Refining a nanobody against thioredoxin

The target is thioredoxin from Marinobacterium rhizophilum: MSDQVNSVSDANFAQEVLASELPVVVDFWAPWCKPCEDVAPVVASLAQTYAGKVRFVKLNVDENPQITGEMGIRGLPTLMLLRDGEVVNTKVGALPAAQMTAWLDGRLAAG

The starting nanobody, numbered sequentially rather than by an antibody scheme: QVQLQESGGGLVQPGGSLRLSCAASGTIVRIKVMGWYRQAPGKERELVASISRGGIIAYAESVEGRFTISRDNVKNTLYLQMNSLKPEDTAMYYCRDIDTDSWGQGTQVTVSS

Modelled complex:
């Protein structure tokens, strides 16, 4: 069983995401979201590539309405990069691995 | 080492209001995330609300619309405005610096007629 991309919830988002020492990418998804199925393996691969540099987690929007609403999620999949308890950037829609890598590298370098 | 001191708990009737405060002191650099937790007798401690330094807020479903969390980053003080209180809100309420996993001693809130 792989634990590379752990689930987070309304109850532990503050601890697992906002208080994290590393930047965190949150994969907002739902079971009914077909493009989310395409993103999941890409996110799992990126979690290995960025091990030690970026944490990757996922959040089921049907089960976690508080964080979903607070973060303003309007479409799925949505990837959100957070650092130091603040939203750095948001990417809506399924993207190939190369585009996600470019997105992460650009935002991590921008500080 | 952050020290946390809660205040503002008490006995209130159903439908009433209370305002909890939590003063943070000691060696304080930058508290990224603070939260209120509660523990009723015989139950596990649960998150009530959290707030980041930049204002990202989450509430437990059971308190949304009734409780308001806020923080003063200059005074390093965390607040919880509790409106429309119900007997189910009876618990010991704890302030937490989530960054360091530091807890206050708690303040009792009792909602009873």
């Amino acid at each position: 069983m792989s634990d590379q991309v752990n689930s987070v919830s309304d109850a532990n988002f503050a601890q697992e995401v906002l208080a994290s020492e590393l930047p965190v990418v949150v994969d907002f998804w739902a079971p009914w979201c077909k493009p989310c199925e395409d993103v999941a393996p890409v996110v799992a691969s990126l979690a290995q590539t960025y091990a030690g540099k970026v944490r990757f987690v996922k959040l089921n929007v049907d089960e976690n309405p508080q964080i979903t609403g607070e973060m303003g999620i309007r479409g799925l999949p949505t990837l959100m990069l957070l650092r130091d308890g603040e939203v750095v950037n948001t990417k809506v829609g399924a993207l190939p691995a190369a585009q996600m890598t470019a997105w992460l590298d650009g935002r991590l370098a921008a500080g | 080492q952050v020290q946390l001191q809660e205040s503002g708990g008490g006995l209130v009737q159903p439908g009433g209001s209370l305002r909890l405060s939590c003063a943070a002191s000691g060696t304080i650099v930058r508290i990224k995330v603070m939260g209120w937790y509660r523990q009723a007798p015989g139950k596990e401690r649960e998150l009530v609300a959290s707030i980041s330094r930049g204002g990202i807020i989450a509430y437990a479903e059971s308190v949304e619309g009734r409780f308001t969390i806020s923080r003063d980053n200059v005074k390093n003080t965390l607040y919880l405005q509790m409106n429309s209180l119900k007997p189910e809100d009876t618990a010991m309420y704890y302030c937490r610096d989530i960054d360091t996993d530091s807890w206050g001693q708690g303040t009792q809130v009792t909602v009873s007629s």

All structures and binding effects described here are computed predictions, not measurements.

In the binder's CDR3, D99 only grazes target A19. Good or bad for binding: D99N? Prediction: neither. The neutral amide rests against A19 and hydrogen-bonds to its backbone, but binder L47 loses contact with target A11, perhaps offsetting the gain. The starting design remains the parent, the best design so far, on which each step builds.

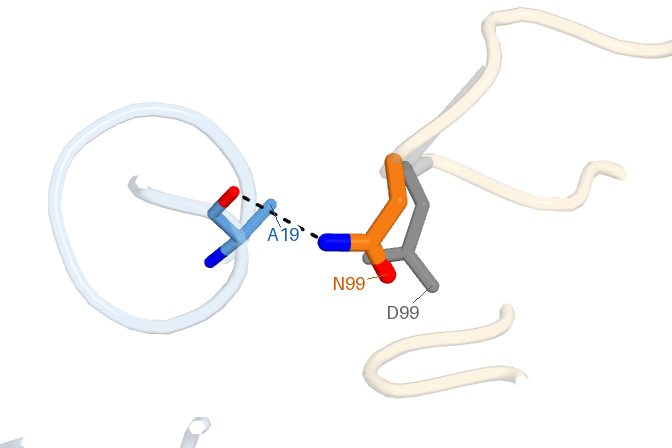
D99N beside target A19, with the old side chain gray, the new one orange and target residues blue. Each close-up shows one of several predicted models, with close polar atoms joined by dashes; the text counts only contacts that most of the models share.

Binder I56, in CDR2, packs against target L18 and M71. Could I56F weaken the interaction? Prediction: yes, it likely does, and the replacement is dropped. The variant has no reliable placement on the target. Phenylalanine is also hydrophobic, so this patch may be selective about shape.

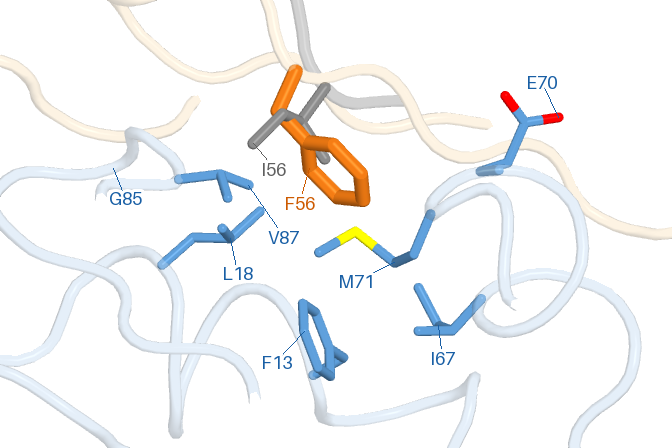
I56F among target residues including L18, I67 and M71.

In CDR1, binder K32 hydrogen-bonds to the backbone of target S20 and touches D84, while binder V33 lies against target L18 and A19. Does K32F/V33M/I56K, which also replaces the isoleucine on target L18 and M71, undermine what the parent does well? Prediction: yes, it does, and the parent stays. The binding geometry becomes uncertain, and no single replacement can be blamed.

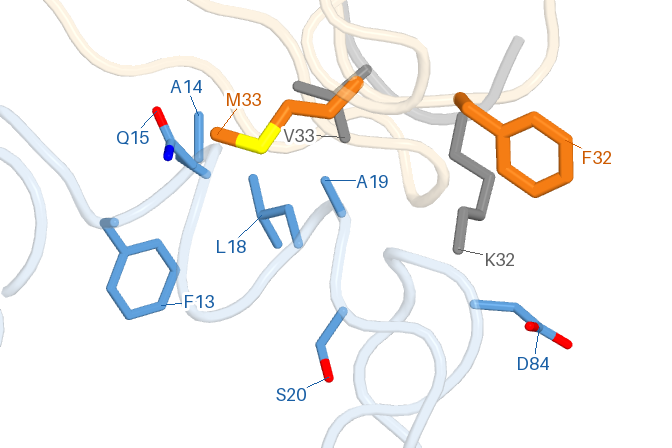
K32F/V33M laid onto the parent's pose, near target L18, A19, S20 and D84.

Binder S52, in CDR2, hydrogen-bonds to the backbone of target G85, and R96, in CDR3, to target Q15. If the binder carried S52G/I56Y/R96K, altering both along with the hydrophobic contact at 56, would binding get stronger? Prediction: no, it would weaken, so the set is discarded. No dependable pose emerges. Losing the serine hydroxyl, adding a ring or shortening the basic side chain could each contribute.

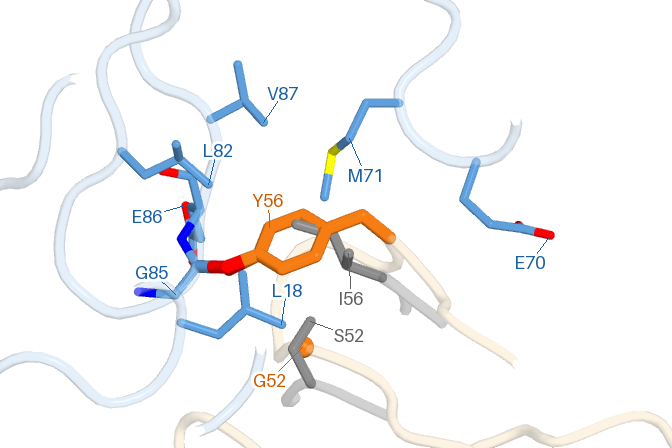
I56Y and S52G near target L18, M71 and G85.

Binder A58, in CDR2, touches I67 on a target helix. Is binding worse or better with A58V? Prediction: better, and this becomes the parent. Valine keeps I67 and also reaches target D10, so its extra methyl groups probably fill spare room. That apparently outweighs the loss of two contacts, binder L47 with target A11 and binder R96 with target Q15.

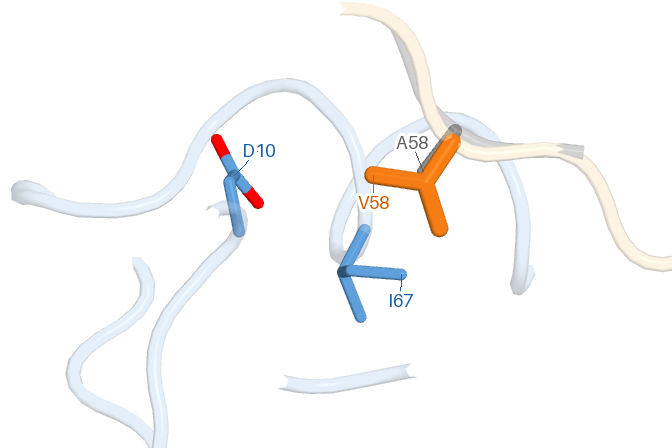
A58V with target D10 and I67.

Binder V33 and I56 share target L18, while Y59 in CDR2 just brushes target Q66. Good or bad for binding: V33T/I56T/Y59A? Prediction: very bad, and none is kept. The complex cannot be modelled with confidence. Two polar hydroxyls on a hydrophobic patch are a plausible cause, although the lost tyrosine may also matter.

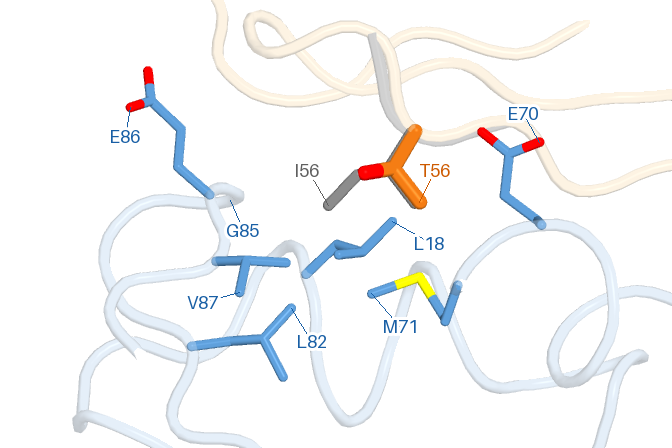
I56T laid onto the parent's pose, near target L18 and M71.

Binder G54, in CDR2, makes marginal contact with target E86. Could G54L weaken the interaction? Prediction: yes, it probably does, so glycine stays. The variant finds no convincing fit. Glycine allows backbone angles that other residues resist, and this loop may need that freedom or lack room for a side chain.

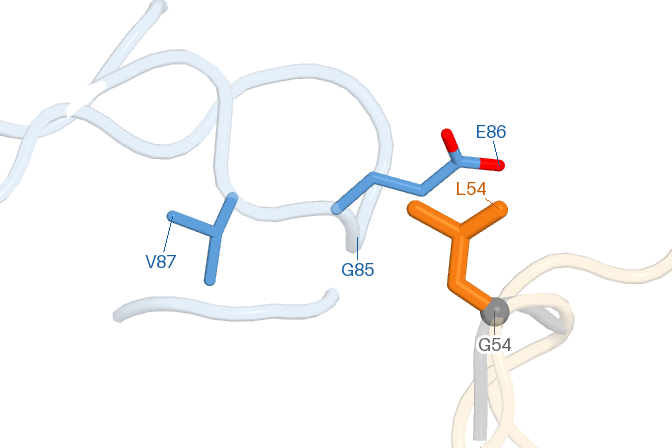
G54L laid onto the parent's pose, beside target G85, E86 and V87.

Binder K32 reaches the target's S20 backbone and D84. Does K32L undermine the parent's hold? Prediction: yes, it does, and lysine is retained. The pose is doubtful. Like the phenylalanine tried earlier, leucine offers no side-chain hydrogen bond and no positive charge near D84, which may explain the loss.

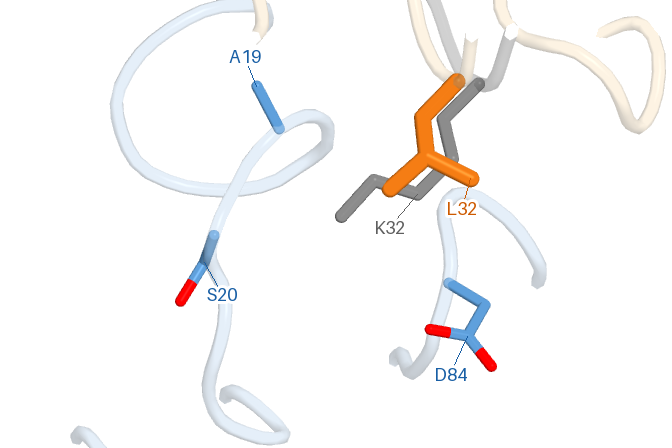
K32L near target A19, S20 and D84.

Binder S52 offers its hydrogen bond to the backbone of target G85. If the binder carried S52L, would binding get stronger? Prediction: no, it would be much weaker, and the parent stands. No trustworthy arrangement is found. Leucine lacks the hydroxyl, as glycine did, and its bulk may add crowding.

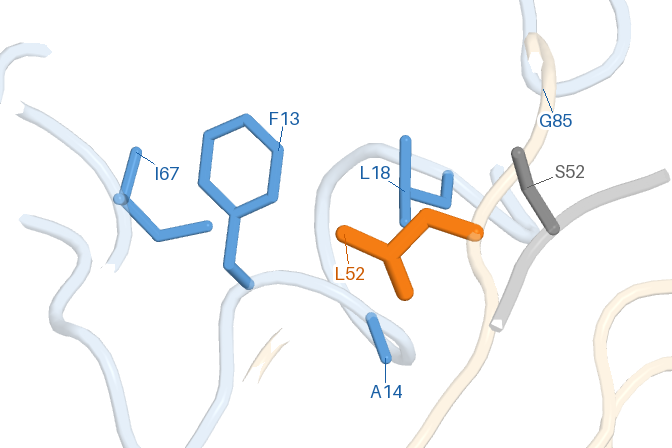
S52L laid onto the parent's pose, near target A14, L18 and G85.

Binder S50, in CDR2, scarcely meets target A14. Is binding worse or better with S50I? Prediction: worse, so serine remains. The placement is too uncertain to assign contacts. A light touch need not mean spare room, and a branched side chain may simply not fit.

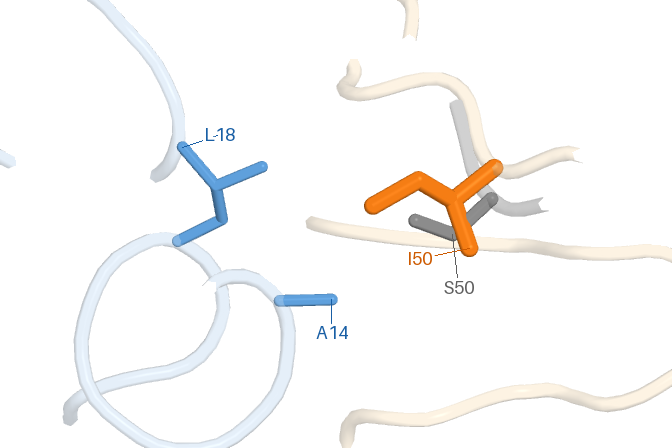
S50I near target A14 and L18.

Binder S52 bonds to target G85, while G54 and D99 skim target E86 and A19 respectively. Good or bad for binding: S52V/G54D/D99F? Prediction: very bad, and all are dropped. The model settles on no clear pose. Valine removes the hydroxyl and aspartate brings negative charge near E86, but their effects cannot be separated from the phenylalanine's.

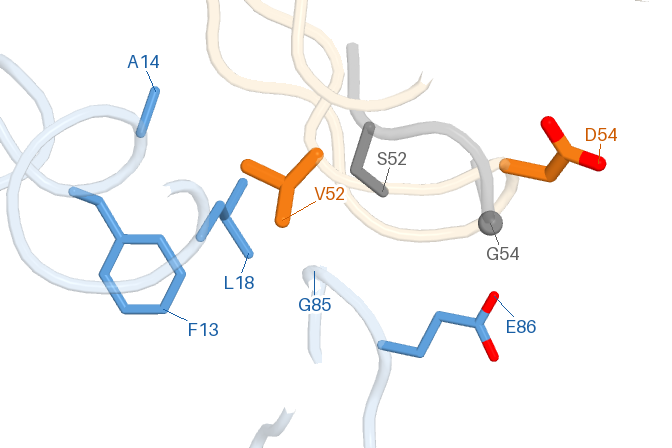
S52V/G54D laid onto the parent's pose, near target L18, G85 and E86.

Binder I56 still sits against target L18 and M71. Could I56Y alone weaken the interaction? Prediction: yes, severely, and it is set aside. Again there is no reliable pose. With aromatic, charged and small polar residues all faring poorly here, some in combination, the patch seems to favor isoleucine's size and aliphatic character together.

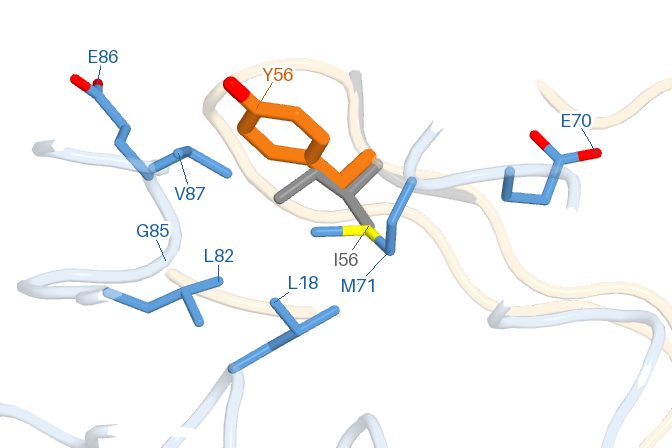
I56Y among target residues including L18, E70 and M71.

Binder I31, in CDR1, has no lasting contact with the target. Does I31L undermine what the parent does well? Prediction: no, it builds on it and becomes the new parent. Leucine makes no steady contact either, but binder R30 now meets target D84, binder K32 meets target A19, and binder R96 regains its hydrogen bond to target Q15. The effect is presumably indirect, perhaps through the shape of the loop.

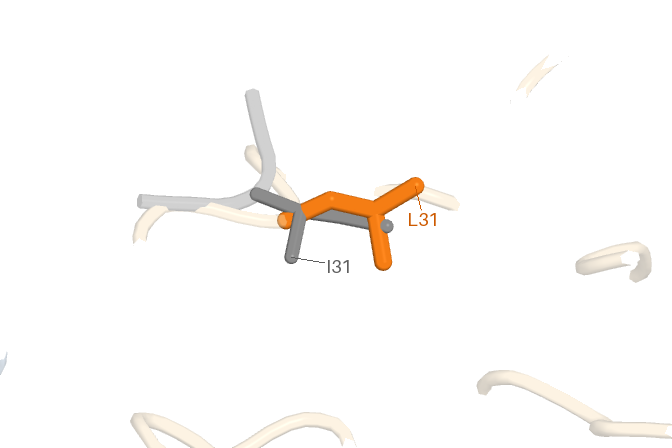
I31L, with no target residue close enough to be drawn.

In this parent, binder S52 still hydrogen-bonds to target G85. If the binder now carried S52L, would binding get stronger? Prediction: no, it would again weaken sharply, and serine is kept. The fit is once more unresolved. The same result in two backgrounds suggests a local need for a small hydrogen-bonding side chain.

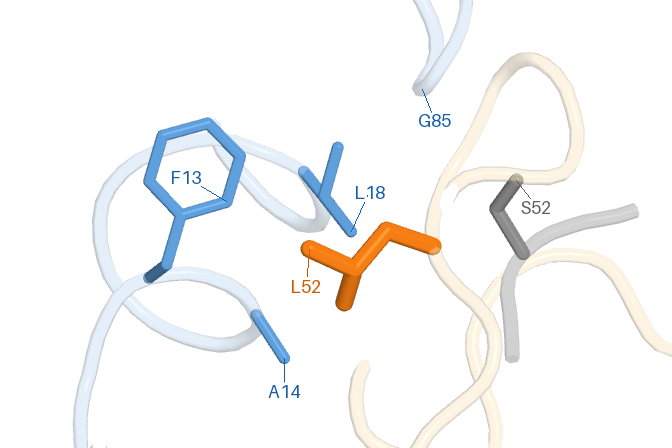
S52L laid onto the parent's pose, near target F13, A14, L18 and G85.

Binder I28, in CDR1, has no steady target contact, while Y59 and D99 only graze target Q66 and A19 respectively. Is binding worse or better with I28T/Y59N/D99N? Prediction: better, and all three are carried forward. T28 and N59 add no direct contact, but N99 settles against A19. Binder S52 gains packing with target L18 and G85, and binder R53 forms a salt bridge with target E86. Meanwhile binder R30 loses its packing and salt bridge with target D84, and binder K32 leaves A19. Contact seems to shift toward CDR2, but no one replacement earns the credit, and D99N alone made little difference earlier.

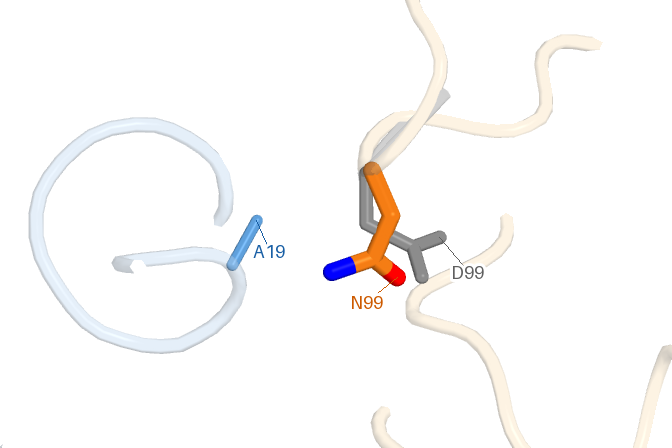
D99N beside target A19.

Binder R53, in CDR2, holds that salt bridge to target E86. Good or bad for binding: R53P? Prediction: good, giving a new parent. Proline gives up the charge pair and packs against target G85. Its ring may steady the turn against the target's loop, which could be worth more than an exposed salt bridge.

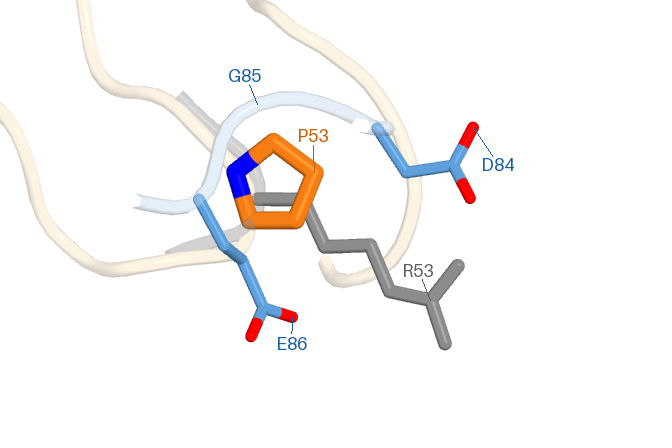
R53P beside target D84, G85 and E86.

Binder P53 rests on target G85, N59 brushes target Q66, and N99 lies against target A19. Could P53K/N59Y/N99D weaken the interaction? Prediction: yes, greatly, so the parent is kept. K53 only skims target D84, and Y59 and D99 make just faint contact with Q66 and A19. Binder G54 loses a backbone hydrogen bond to G85, and binder I98 loses its contact with A19. Both CDR2 and CDR3 appear to loosen, though the replacements' shares are unknown.

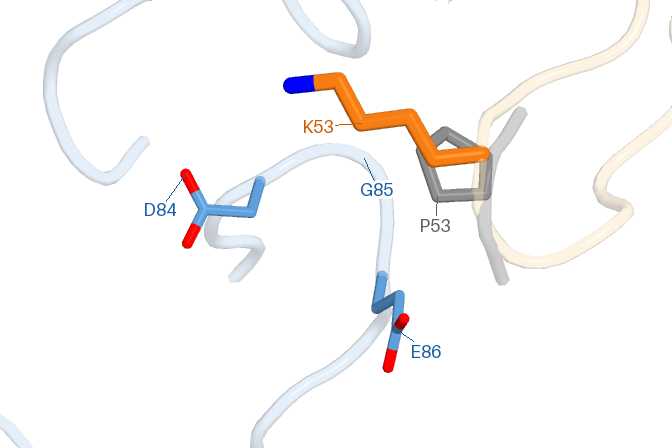
P53K beside target D84, G85 and E86.

The best design carries I28T/I31L/R53P/A58V/Y59N/D99N. It is predicted to bind far better than the start, with a confidently modelled interface.

Its sequence is: QVQLQESGGGLVQPGGSLRLSCAASGTTVRLKVMGWYRQAPGKERELVASISPGGIIVNAESVEGRFTISRDNVKNTLYLQMNSLKPEDTAMYYCRDINTDSWGQGTQVTVSS

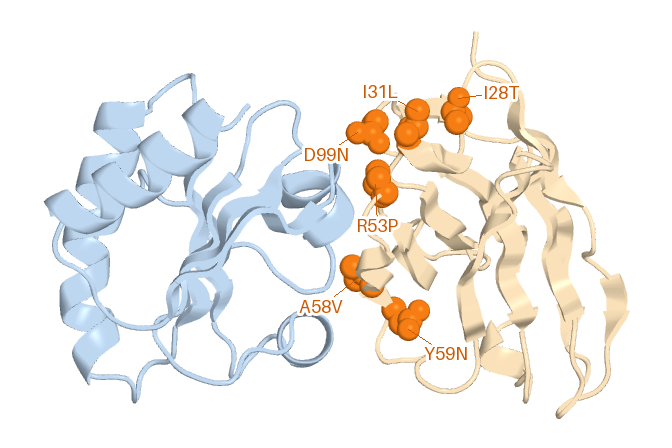
The final complex, with the target pale blue, the binder pale orange and side chains that differ from the start as orange spheres.

What does this target want from a binder? The predictions favor compact aliphatic side chains on its helices: binder V33 against L18 and A19, I56 against L18 and M71, V58 against I67, and I98 against Q15 and A19. At the target's G85 loop they favor a close-fitting turn, with serine at binder position 52 for its hydrogen bond, proline at 53 for packing and glycine at 54, which bonds backbone to backbone. Binder R96 hydrogen-bonds to target Q15, the backbone of binder I57 bonds to target E70, and a neutral N99 rests on target A19. Leucine at binder position 31 seems to help indirectly.

The predictions disfavor aromatic rings at binder position 56, bulky hydrophobic residues at 50, 52 and 54, and leucine in place of K32, although that lysine is not among the final design's main contacts. Polar replacements at 33 and 56 also look unpromising, but they were tried only in combination.